# Substitutions in a nanobody modelled against chorismate lyase

The starting design was a 126-residue nanobody (VHH) set against chorismate lyase from Corynebacterium, with its three complementarity-determining regions (CDRs) on a surface of helix, strand and loop. All structures and binding outcomes described here were computed, and none was measured.

Target sequence, possibly a single domain: MTTALHPATHPELSLSGLLPRLVRQRWTTNTGLSDDGFCDSVATLPLSQNWSMTLRCTTSDGGINVSQRGLDELGVSIQHAWDFAAINLAEASRSEYGTQFWMRPASAVLGPGCPDGVQVATSRYPISSWLAHPRAFLLLDDHLHTILAAERLVYLVPDPATVIALAGVGHQEATAWAQRAQETRPRHRVQLSSVPLLLVQGFPQDYCLNT

Starting nanobody: QVQLQESGGGLVQAGGSLRLSCAASGNIFSIAAMGWYRQAPGKERELVASISSGGRTKYADSVKGRFTISRDNAKNTVYLQMNSLKPEDTAVYYCAAIPWRLVGIDGNERKSWGYWGQGTQVTVSS

In silico complex, binder last:
């Protein structure tokens, strides 16, 4: 009956395995418009002008990207899957004593003389996933505001596993430190952002001058 | 392991001043932030002021301009200078600290504070 096997369909695909992933939004105009019936594209939800969310599913083999076909098989919309992924993200960070993150002063990454700030990390998934859903990002941001005693934070995300929050910096200074963060990125890690980010209504946005 | 001990509370007339101290014993570099909470009888415990490891401060609106939090890293001590005291400032004042390792990030800010002192009473008479 089936004419082809679809290798992207993993037997462990499940709602409980979903996690959100922060990716840079790409604009594509290639010939994909001629792909009739194609549903294996990676499920993607825009977060802001420059940023999108894609879904991953954890498996015993590590993890897979979730396609539109995968969502159809799970019987859920991308919005439902996104909310479920945020719940899973919070659960993946929980211990018997609460949510568990590794933190250190931003100066440990950026060197002496950097603004007051914190680098956050996890051991089980990329910390940048916390920026890929507004409930998760708002919770993280509130906590970091408390730690830094700050009114506003600027985020540096040189790669998916590195999130740095800085307090008390304006656009020009933040831009310089975002470049510095990229210089410290291990070369084997994929680049995520070379510019600073802000939280705007729960979503990551590039910090741009528009005054 | 960090232990917190408050001192400096007492009875003072309205308009007066007090300086609270919180001495931390142990490795102060394990602490990302310190703060002062207060709890009046029959009320919930509320944040009064906090200070980051880098020296940035935050204040409750009700105390801005009257209270100053500061930190002396050489003595492992945080201070709350309370000026222009009002009877509504009467409460038990607690010192708290956030460790560099997070716990309780599910929206309950009090759970994020991993270390608490035993409290010191401040009473402001009219």
């Amino acid at each position: 009956m089936t004419t082809a096997l679809h290798p992207a369909t993993h037997p462990e695909l499940s709602l409980s395995g979903l996690l959100p992933r922060l990716v840079r939004q790409r604009w594509t105009t290639n010939t994909g418009l001629s792909d009739d019936g194609f549903c294996d594209s990676v499920a993607t939800l825009p977060l802001s002008q420059n940023w999108s969310m894609t879904l991953r599913c954890t498996t015993s083999d590590g993890g897979i990207n979730v396609s539109q076909r995968g969502l159809d098989e799970l019987g859920v919309s991308i919005q439902h899957a996104w909310d479920f992924a945020a719940i899973n993200l919070a659960e993946a960070s929980r211990s018997e004593y609460g949510t568990q993150f590794w933190m250190r002063p931003a100066s440990a990454v950026l060197g002496p003389g950097c603004p007051d700030g914190v680098q956050v990390a996890t051991s089980r998934y990329p910390i940048s996933s916390w920026l890929a859903h507004p409930r998760a990002f708002l919770l993280l941001d509130d906590h970091l505001h408390t730690i830094l005693a700050a009114e506003r934070l600027v985020y540096l995300v040189p790669d998916p596993a590195t999130v740095i929050a800085l307090a008390g910096v304006g656009h020009q200074e933040a831009t310089a430190w975002a470049q510095r963060a990229q210089e410290t990125r291990p070369r084997h890690r994929v680049q995520l952002s070379s510019v600073p980010l802000l939280l705007v209504q729960g979503f990551p946005q590039d910090y741009c001058l528009n005054t | 392991q960090v232990q917190l001990q408050e001192s400096g509370g007492g009875l003072v007339q309205a308009g007066g001043s007090l300086r609270l101290s919180c001495a931390a014993s142990g490795n102060i570099f394990s602490i990302a932030a310190m703060g002062w909470y207060r709890q009046a009888p029959g009320k919930e415990r509320e944040l009064v002021a906090s200070i980051s490891s880098g020296g940035r401060t935050k204040y409750a609106d009700s105390v801005k301009g009257r209270f100053t939090i500061s930190r002396d890293n050489a003595k492992n001590t945080v201070y709350l200078q309370m000026n222009s005291l009002k009877p509504e400032d009467t409460a038990v004042y607690y010192c708290a600290a956030i460790p560099w390792r997070l716990v309780g990030i599910d929206g309950n800010e009090r759970k994020s504070w991993g270390y608490w002192g035993q409290g010191t009473q401040v009473t402001v008479s009219s």

Residues are numbered sequentially along each chain, not by an antibody scheme. CDR3 supplied most of the starting interface. Its Trp100 lay against target Met103, Arg104, Pro105 and Val118, while its Leu102 and Ile105 both met target Phe101 and His143. Binder Ala33 and Ile98 rested on target Ile147, and binder Trp113 on target Thr146. Hydrogen bonds joined binder Ser112 to target His143 and binder Ser52 to target Asp116.

## 1. Positions 55, 102 and 112

Changing binder Gly55 to Ser, Leu102 to Ile and Ser112 to Ala lowered predicted affinity relative to the start. The mutant could not be placed reliably, so any explanation is an inference. Alanine lacks the hydroxyl that had bonded to target His143, and isoleucine branches nearer the backbone than leucine, which may have disturbed packing on target Phe101 and Met103.

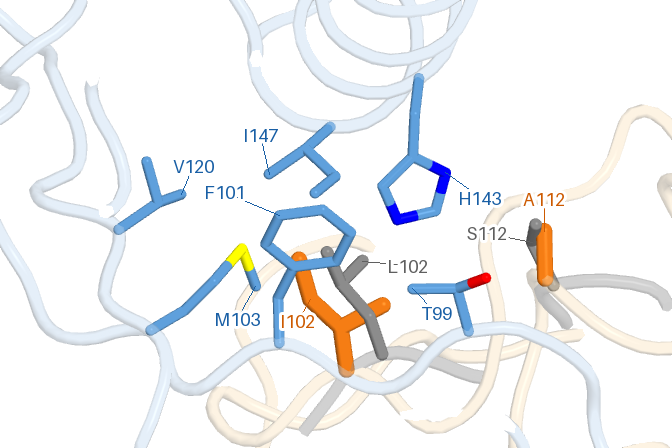
Leu102 to Ile and Ser112 to Ala, with old side chains in gray, new ones in orange and target residues, including Phe101, Met103 and His143, in blue. Here and below, any dashes link polar atoms that lie close in one sampled model; the discussion ignores those that don't recur across predictions.

## 2. Positions 52 and 101

With Ser52 to Thr in CDR2 and Arg101 to Met in CDR3, the nanobody was expected to be a much weaker binder than the start. No dependable complex emerged. Binder Arg101 had only grazed the target, whereas Ser52 had bonded to target Asp116 and lain against Leu148, where threonine's extra methyl group may have lacked room.

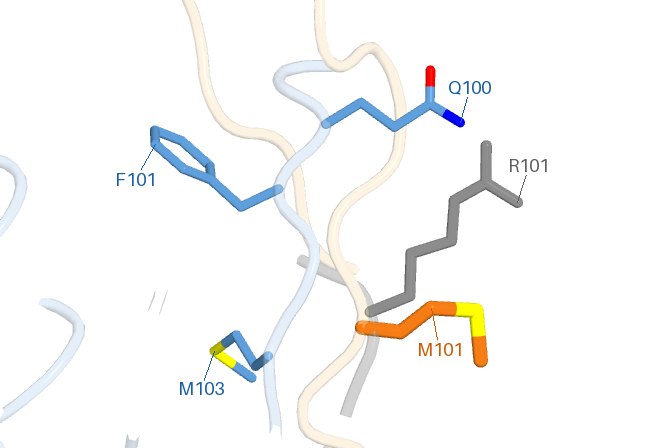
Arg101 to Met, overlaid on the earlier pose, beside target Gln100, Phe101 and Met103.

## 3. Positions 33, 50, 102 and 103

A mutant combining Ala33 to Ser, Ser50 to Lys, Leu102 to Pro and Val103 to Trp came out far behind the start in the prediction. Its placement was uncertain. The substitutions put a polar group where alanine had met target Ile147, removed a well-packed leucine and enlarged two marginal side chains, any of which could have contributed.

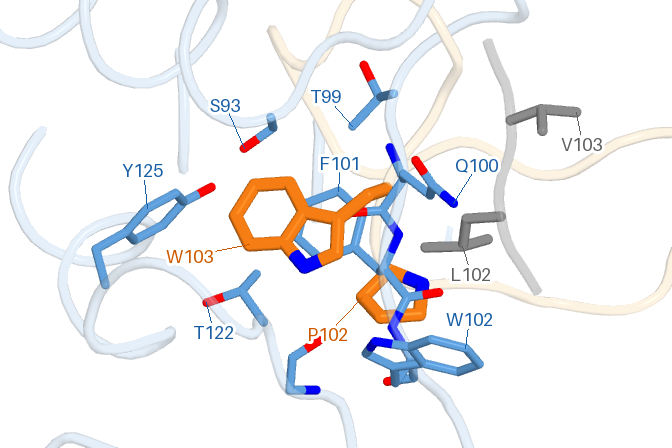
Val103 to Trp and Leu102 to Pro, overlaid on the earlier pose, near target Thr99, Phe101 and Trp102.

## 4. Positions 53, 56 and 57

The CDR2 substitutions Ser53 to Thr, Arg56 to Lys and Thr57 to Trp were predicted to destabilize the starting complex greatly. Of the original residues, only Arg56 had made substantial contact, with target Asp116 and Ala167. Lysine keeps the charge but lacks arginine's flat guanidinium group, although without a trustworthy pose the cause remained open.

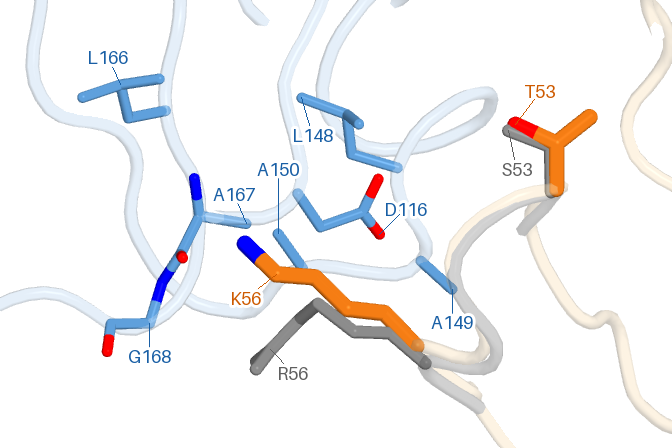
Arg56 to Lys and Ser53 to Thr, overlaid on the earlier pose, near target Asp116, Leu148 and Ala167.

## 5. Positions 101 and 103

Arg101 to Gly and Val103 to Phe, both in CDR3, gave much higher predicted affinity than the start. Both original residues had only brushed the target. Now binder Gly101 formed a backbone-to-backbone hydrogen bond with target Met103, and binder Phe103 formed another with target Phe101 while packing against target Phe101, Met103 and His143. Binder Ile105 also reached target Leu139, although Ser112 lost its bond to target His143.

Glycine's flexibility may have let the two backbones pair while the aromatic ring covered a largely nonpolar patch. Neither substitution was tested alone, and both were carried forward in the new running best.

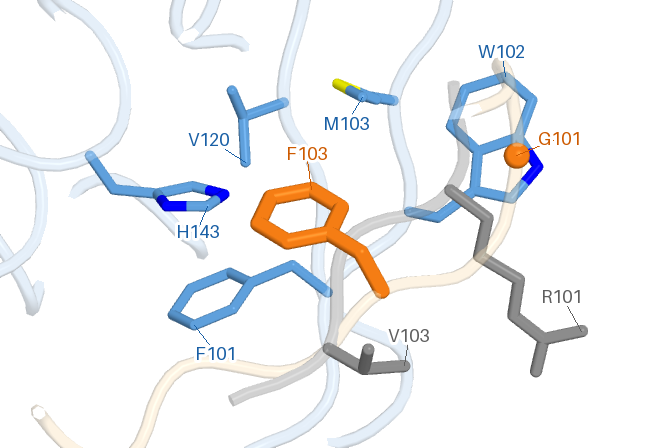
Val103 to Phe and Arg101 to Gly, with the earlier binder overlaid on the mutant's pose, against target Phe101, Met103 and His143.

## 6. Positions 32, 56 and 103

Ala32 to Leu, Arg56 to Lys and Phe103 to Pro left the mutant far behind the running best in the prediction. No reliable pose was found. Proline has neither an aromatic ring nor a backbone NH, so it probably could not reproduce phenylalanine's contacts with target Phe101. The bond from binder Arg56 to the backbone of target Leu148 may also have suffered.

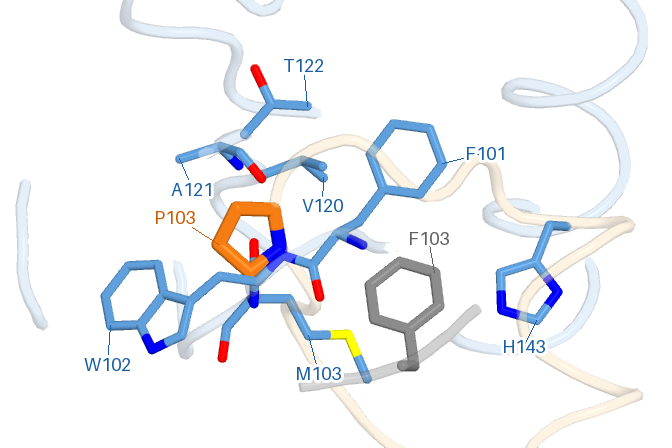
Phe103 to Pro, overlaid on the earlier pose, near target Phe101, Met103 and His143.

## 7. Positions 33 and 112

Predicted affinity was much lower than that of the running best after Ala33 to Val in CDR1 and Ser112 to Arg in CDR3. The alanine had rested on target Ile147, and the serine had scarcely reached target His143. Both replacements were larger, but the mutant had no convincing placement and the contacts did not explain the loss.

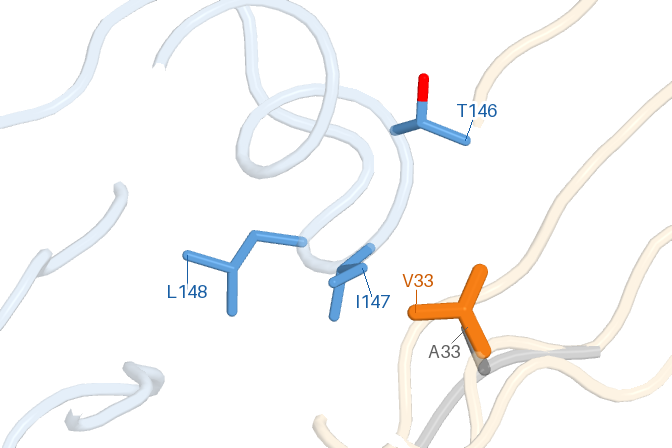
Ala33 to Val, overlaid on the earlier pose, beside target Thr146, Ile147 and Leu148.

## 8. Positions 52, 56 and 103

The mutant bearing Ser52 to Thr, Arg56 to Ser and Phe103 to Val was expected to be a far weaker binder than the running best. Its binding geometry was unresolved. Two regions had changed at once: the CDR2 pair facing target Asp116, and the CDR3 ring on target Phe101, Met103 and His143, a surface that valine would probably cover less fully.

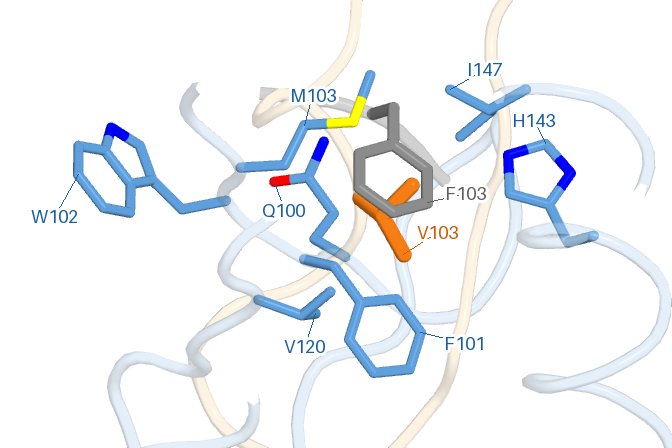
Phe103 to Val, overlaid on the earlier pose, near target Phe101, Met103 and Val120.

## 9. Positions 52 and 113

Ser52 to Met together with Trp113 to Leu was predicted to destabilize the complex severely, and the running best stood. Methionine cannot replace serine's hydrogen bond to target Asp116, and leucine offers target Thr146 less surface than tryptophan. Either loss was plausible, but no firm pose was available to distinguish them.

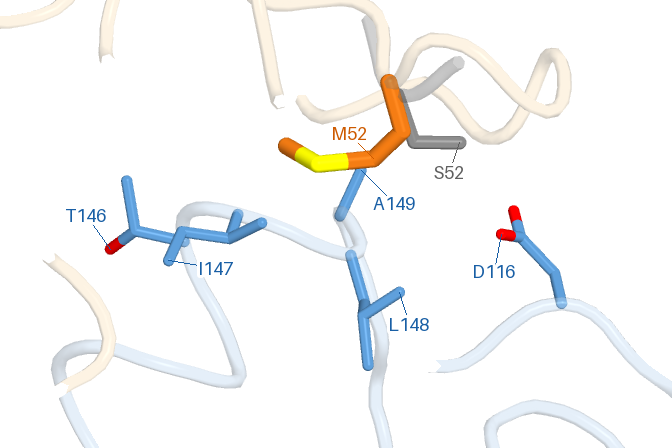
Ser52 to Met, overlaid on the earlier pose, near target Asp116 and Leu148.

## 10. Positions 102, 103, 105 and 106

In CDR3, Leu102 to Pro, Phe103 to Val, Ile105 to Leu and Asp106 to Phe gave much lower predicted affinity than the running best. Binder Val103 still made backbone hydrogen bonds, but its packing shrank to target Met103. Binder Leu105 lacked isoleucine's contact with target Leu139. Elsewhere, binder Trp100 came away from target Met103, and binder Arg56 lost its bond to target Leu148. The new Phe106 met target Ala90, Trp130 and Leu139, apparently too little to offset the thinner central packing.

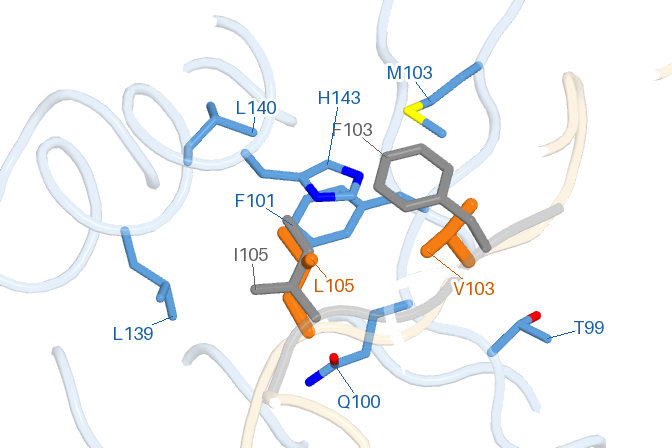
Ile105 to Leu and Phe103 to Val among target Phe101, Met103, Leu139, Leu140 and His143.

## 11. Positions 29, 33, 102 and 112

With Phe29 to Asp, Ala33 to Val, Leu102 to Phe and Ser112 to Arg, the mutant came out ahead in the prediction and became the running best. Binder Phe102 lay against target Thr99 and Trp102, whereas leucine had met target Gln100. Arg112, longer than serine and positively charged, formed a salt bridge with target Asp142 and leaned on target His143. Val33 stayed on target Ile147, and binder position 29 still made no lasting contact. Binder Ile105 gained target Trp130 and switched its hydrogen bond from target Thr99 to Gln100.

The same Val33 and Arg112 had fared very poorly in mutant 7. Their effect therefore seemed to depend on the accompanying substitutions, perhaps through Phe102 settling the loop.

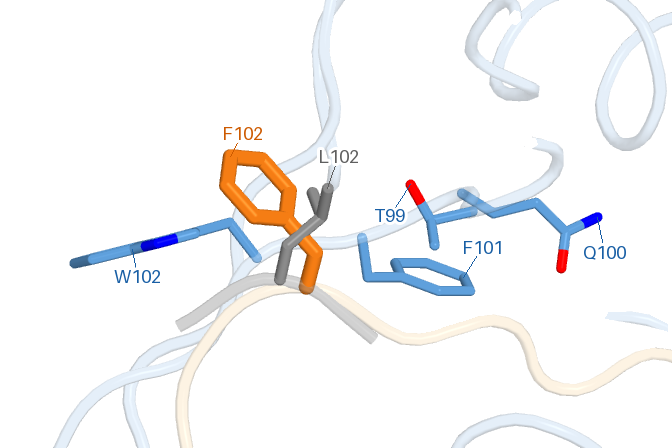
Leu102 to Phe beside target Thr99, Gln100, Phe101 and Trp102.

## 12. Positions 56, 106 and 109

Arg56 to Ser, Asp106 to Thr and Glu109 to Arg were together predicted to stabilize the complex, and all three entered the running best. Binder Ser56 hydrogen-bonded to target Asp116 through both backbone and side chain, replacing arginine's packing. Glu109 had made no stable contact, but Arg109 formed a salt bridge with target Asp142, and binder Arg112 added hydrogen bonds to target Asp142 and His143. The charge reversal plausibly suited this acidic spot. These gains apparently outweighed the loss of binder Asp106's salt bridge to target Arg94 and hydrogen bond to target Gln100.

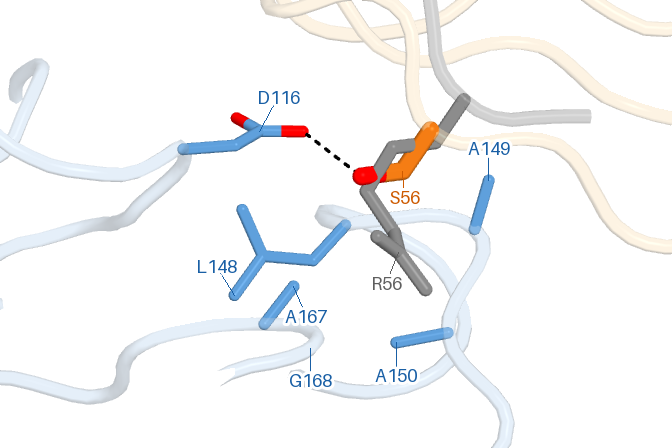
Arg56 to Ser near target Asp116, Leu148 and Ala167.

## 13. Positions 33 and 54

After Val33 to Thr and Gly54 to Glu, the nanobody was expected to be a weaker binder than the running best. Thr33 kept the contact with target Ile147 and added a hydrogen bond to its backbone. Glu54, however, pressed against target Asp116, bringing like charges together. Binder Ser56 lost its backbone bond to that aspartate, and binder Phe102 left target Thr99. Repulsion was a reasonable explanation, though it was not isolated.

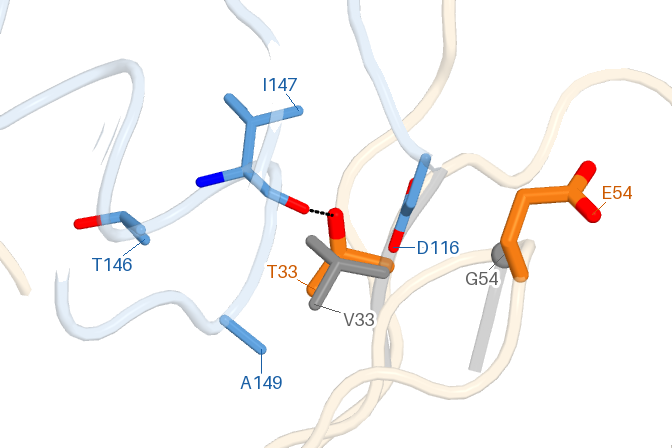
Val33 to Thr and Gly54 to Glu near target Asp116 and Ile147.

## 14. Positions 33, 101, 104 and 109

The combination of Val33 to Ala, Gly101 to Tyr, Gly104 to Arg and Arg109 to Trp fell far behind the running best in the prediction. The mutant took no well-defined position. Replacing two CDR3 glycines with bulky residues may have obstructed backbone pairing with target Met103, and tryptophan could not keep the salt bridge to target Asp142.

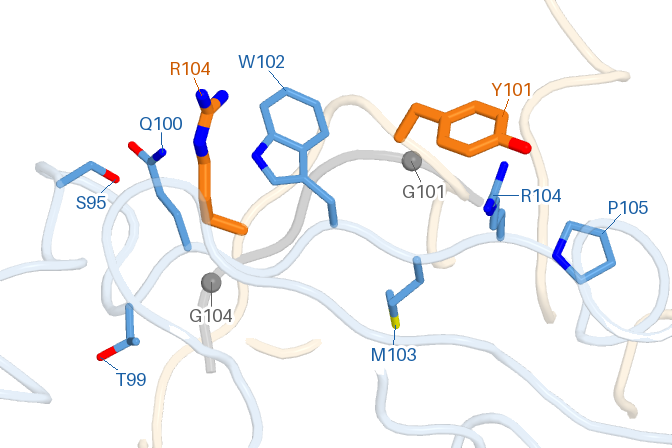
Gly104 to Arg and Gly101 to Tyr, overlaid on the earlier pose, near target Thr99, Trp102 and Met103.

## 15. Positions 103 and 109

Phe103 to Tyr and Arg109 to Pro lowered predicted affinity relative to the running best. Binder Tyr103 bonded to the backbones of target Gln100 and Phe101 and reached target Ile147, but no longer packed against target Phe101 or Val120. Its hydroxyl may have suited that nonpolar patch poorly. Pro109 also gave up the salt bridge to target Asp142, so the cost could not be assigned to either substitution.

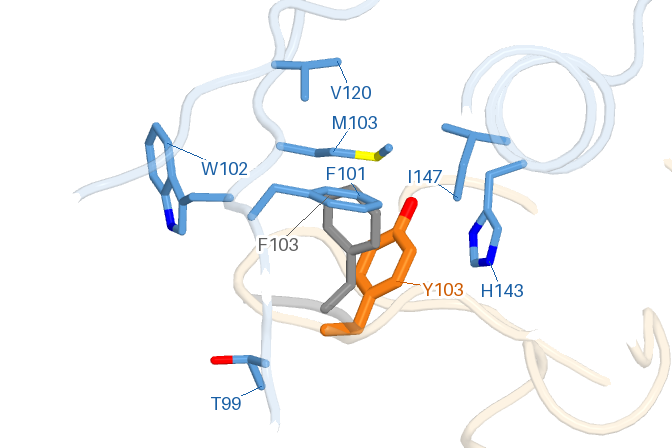
Phe103 to Tyr among target Phe101, Met103, Val120, His143 and Ile147.

## The final design and the preferences of the site

Mutant 12 was the best design overall, with much higher predicted affinity than the start. It carried Asp29, Val33, Ser56, Gly101, Phe102, Phe103, Thr106, Arg109 and Arg112.

Final nanobody: QVQLQESGGGLVQAGGSLRLSCAASGNIDSIAVMGWYRQAPGKERELVASISSGGSTKYADSVKGRFTISRDNAKNTVYLQMNSLKPEDTAVYYCAAIPWGFFGITGNRRKRWGYWGQGTQVTVSS

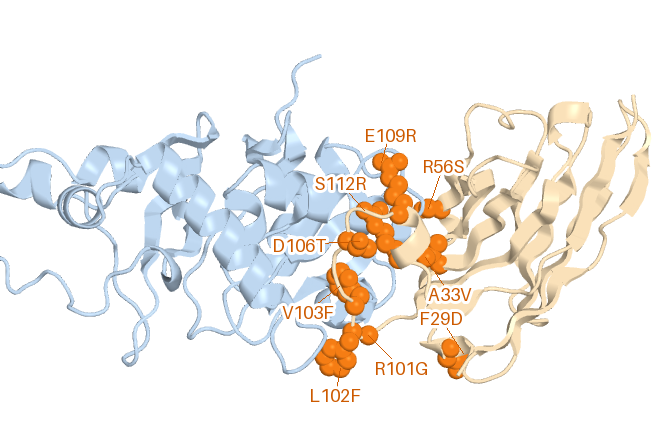
The final complex, with the target in pale blue, the binder in pale orange and side chains that differ from the start as orange spheres.

Because substitutions always came in groups, the preferences at individual positions remain inferences. The predictions favored a CDR3 that paired its backbone with target Phe101 and Met103, with glycine at binder position 101 and hydrophobic side chains around it. Binder Trp100 and Phe102 lay along the target strand, binder Phe103 covered target Phe101, Met103, Val120 and His143, and binder Ile105 reached target Trp130, Leu139 and Leu140. Nonpolar binder residues at 33, 98 and 113 covered target Ile147 and Thr146.

Around this core, the predictions favored partners for two target aspartates: small hydrogen-bonding serines at binder 52 and 56 for Asp116, and arginines at binder 109 and 112 for Asp142. They disfavored combinations that replaced binder Ser52 or Phe103, introduced proline into CDR3, enlarged that loop's glycines at 101 and 104, or set an acidic side chain against target Asp116.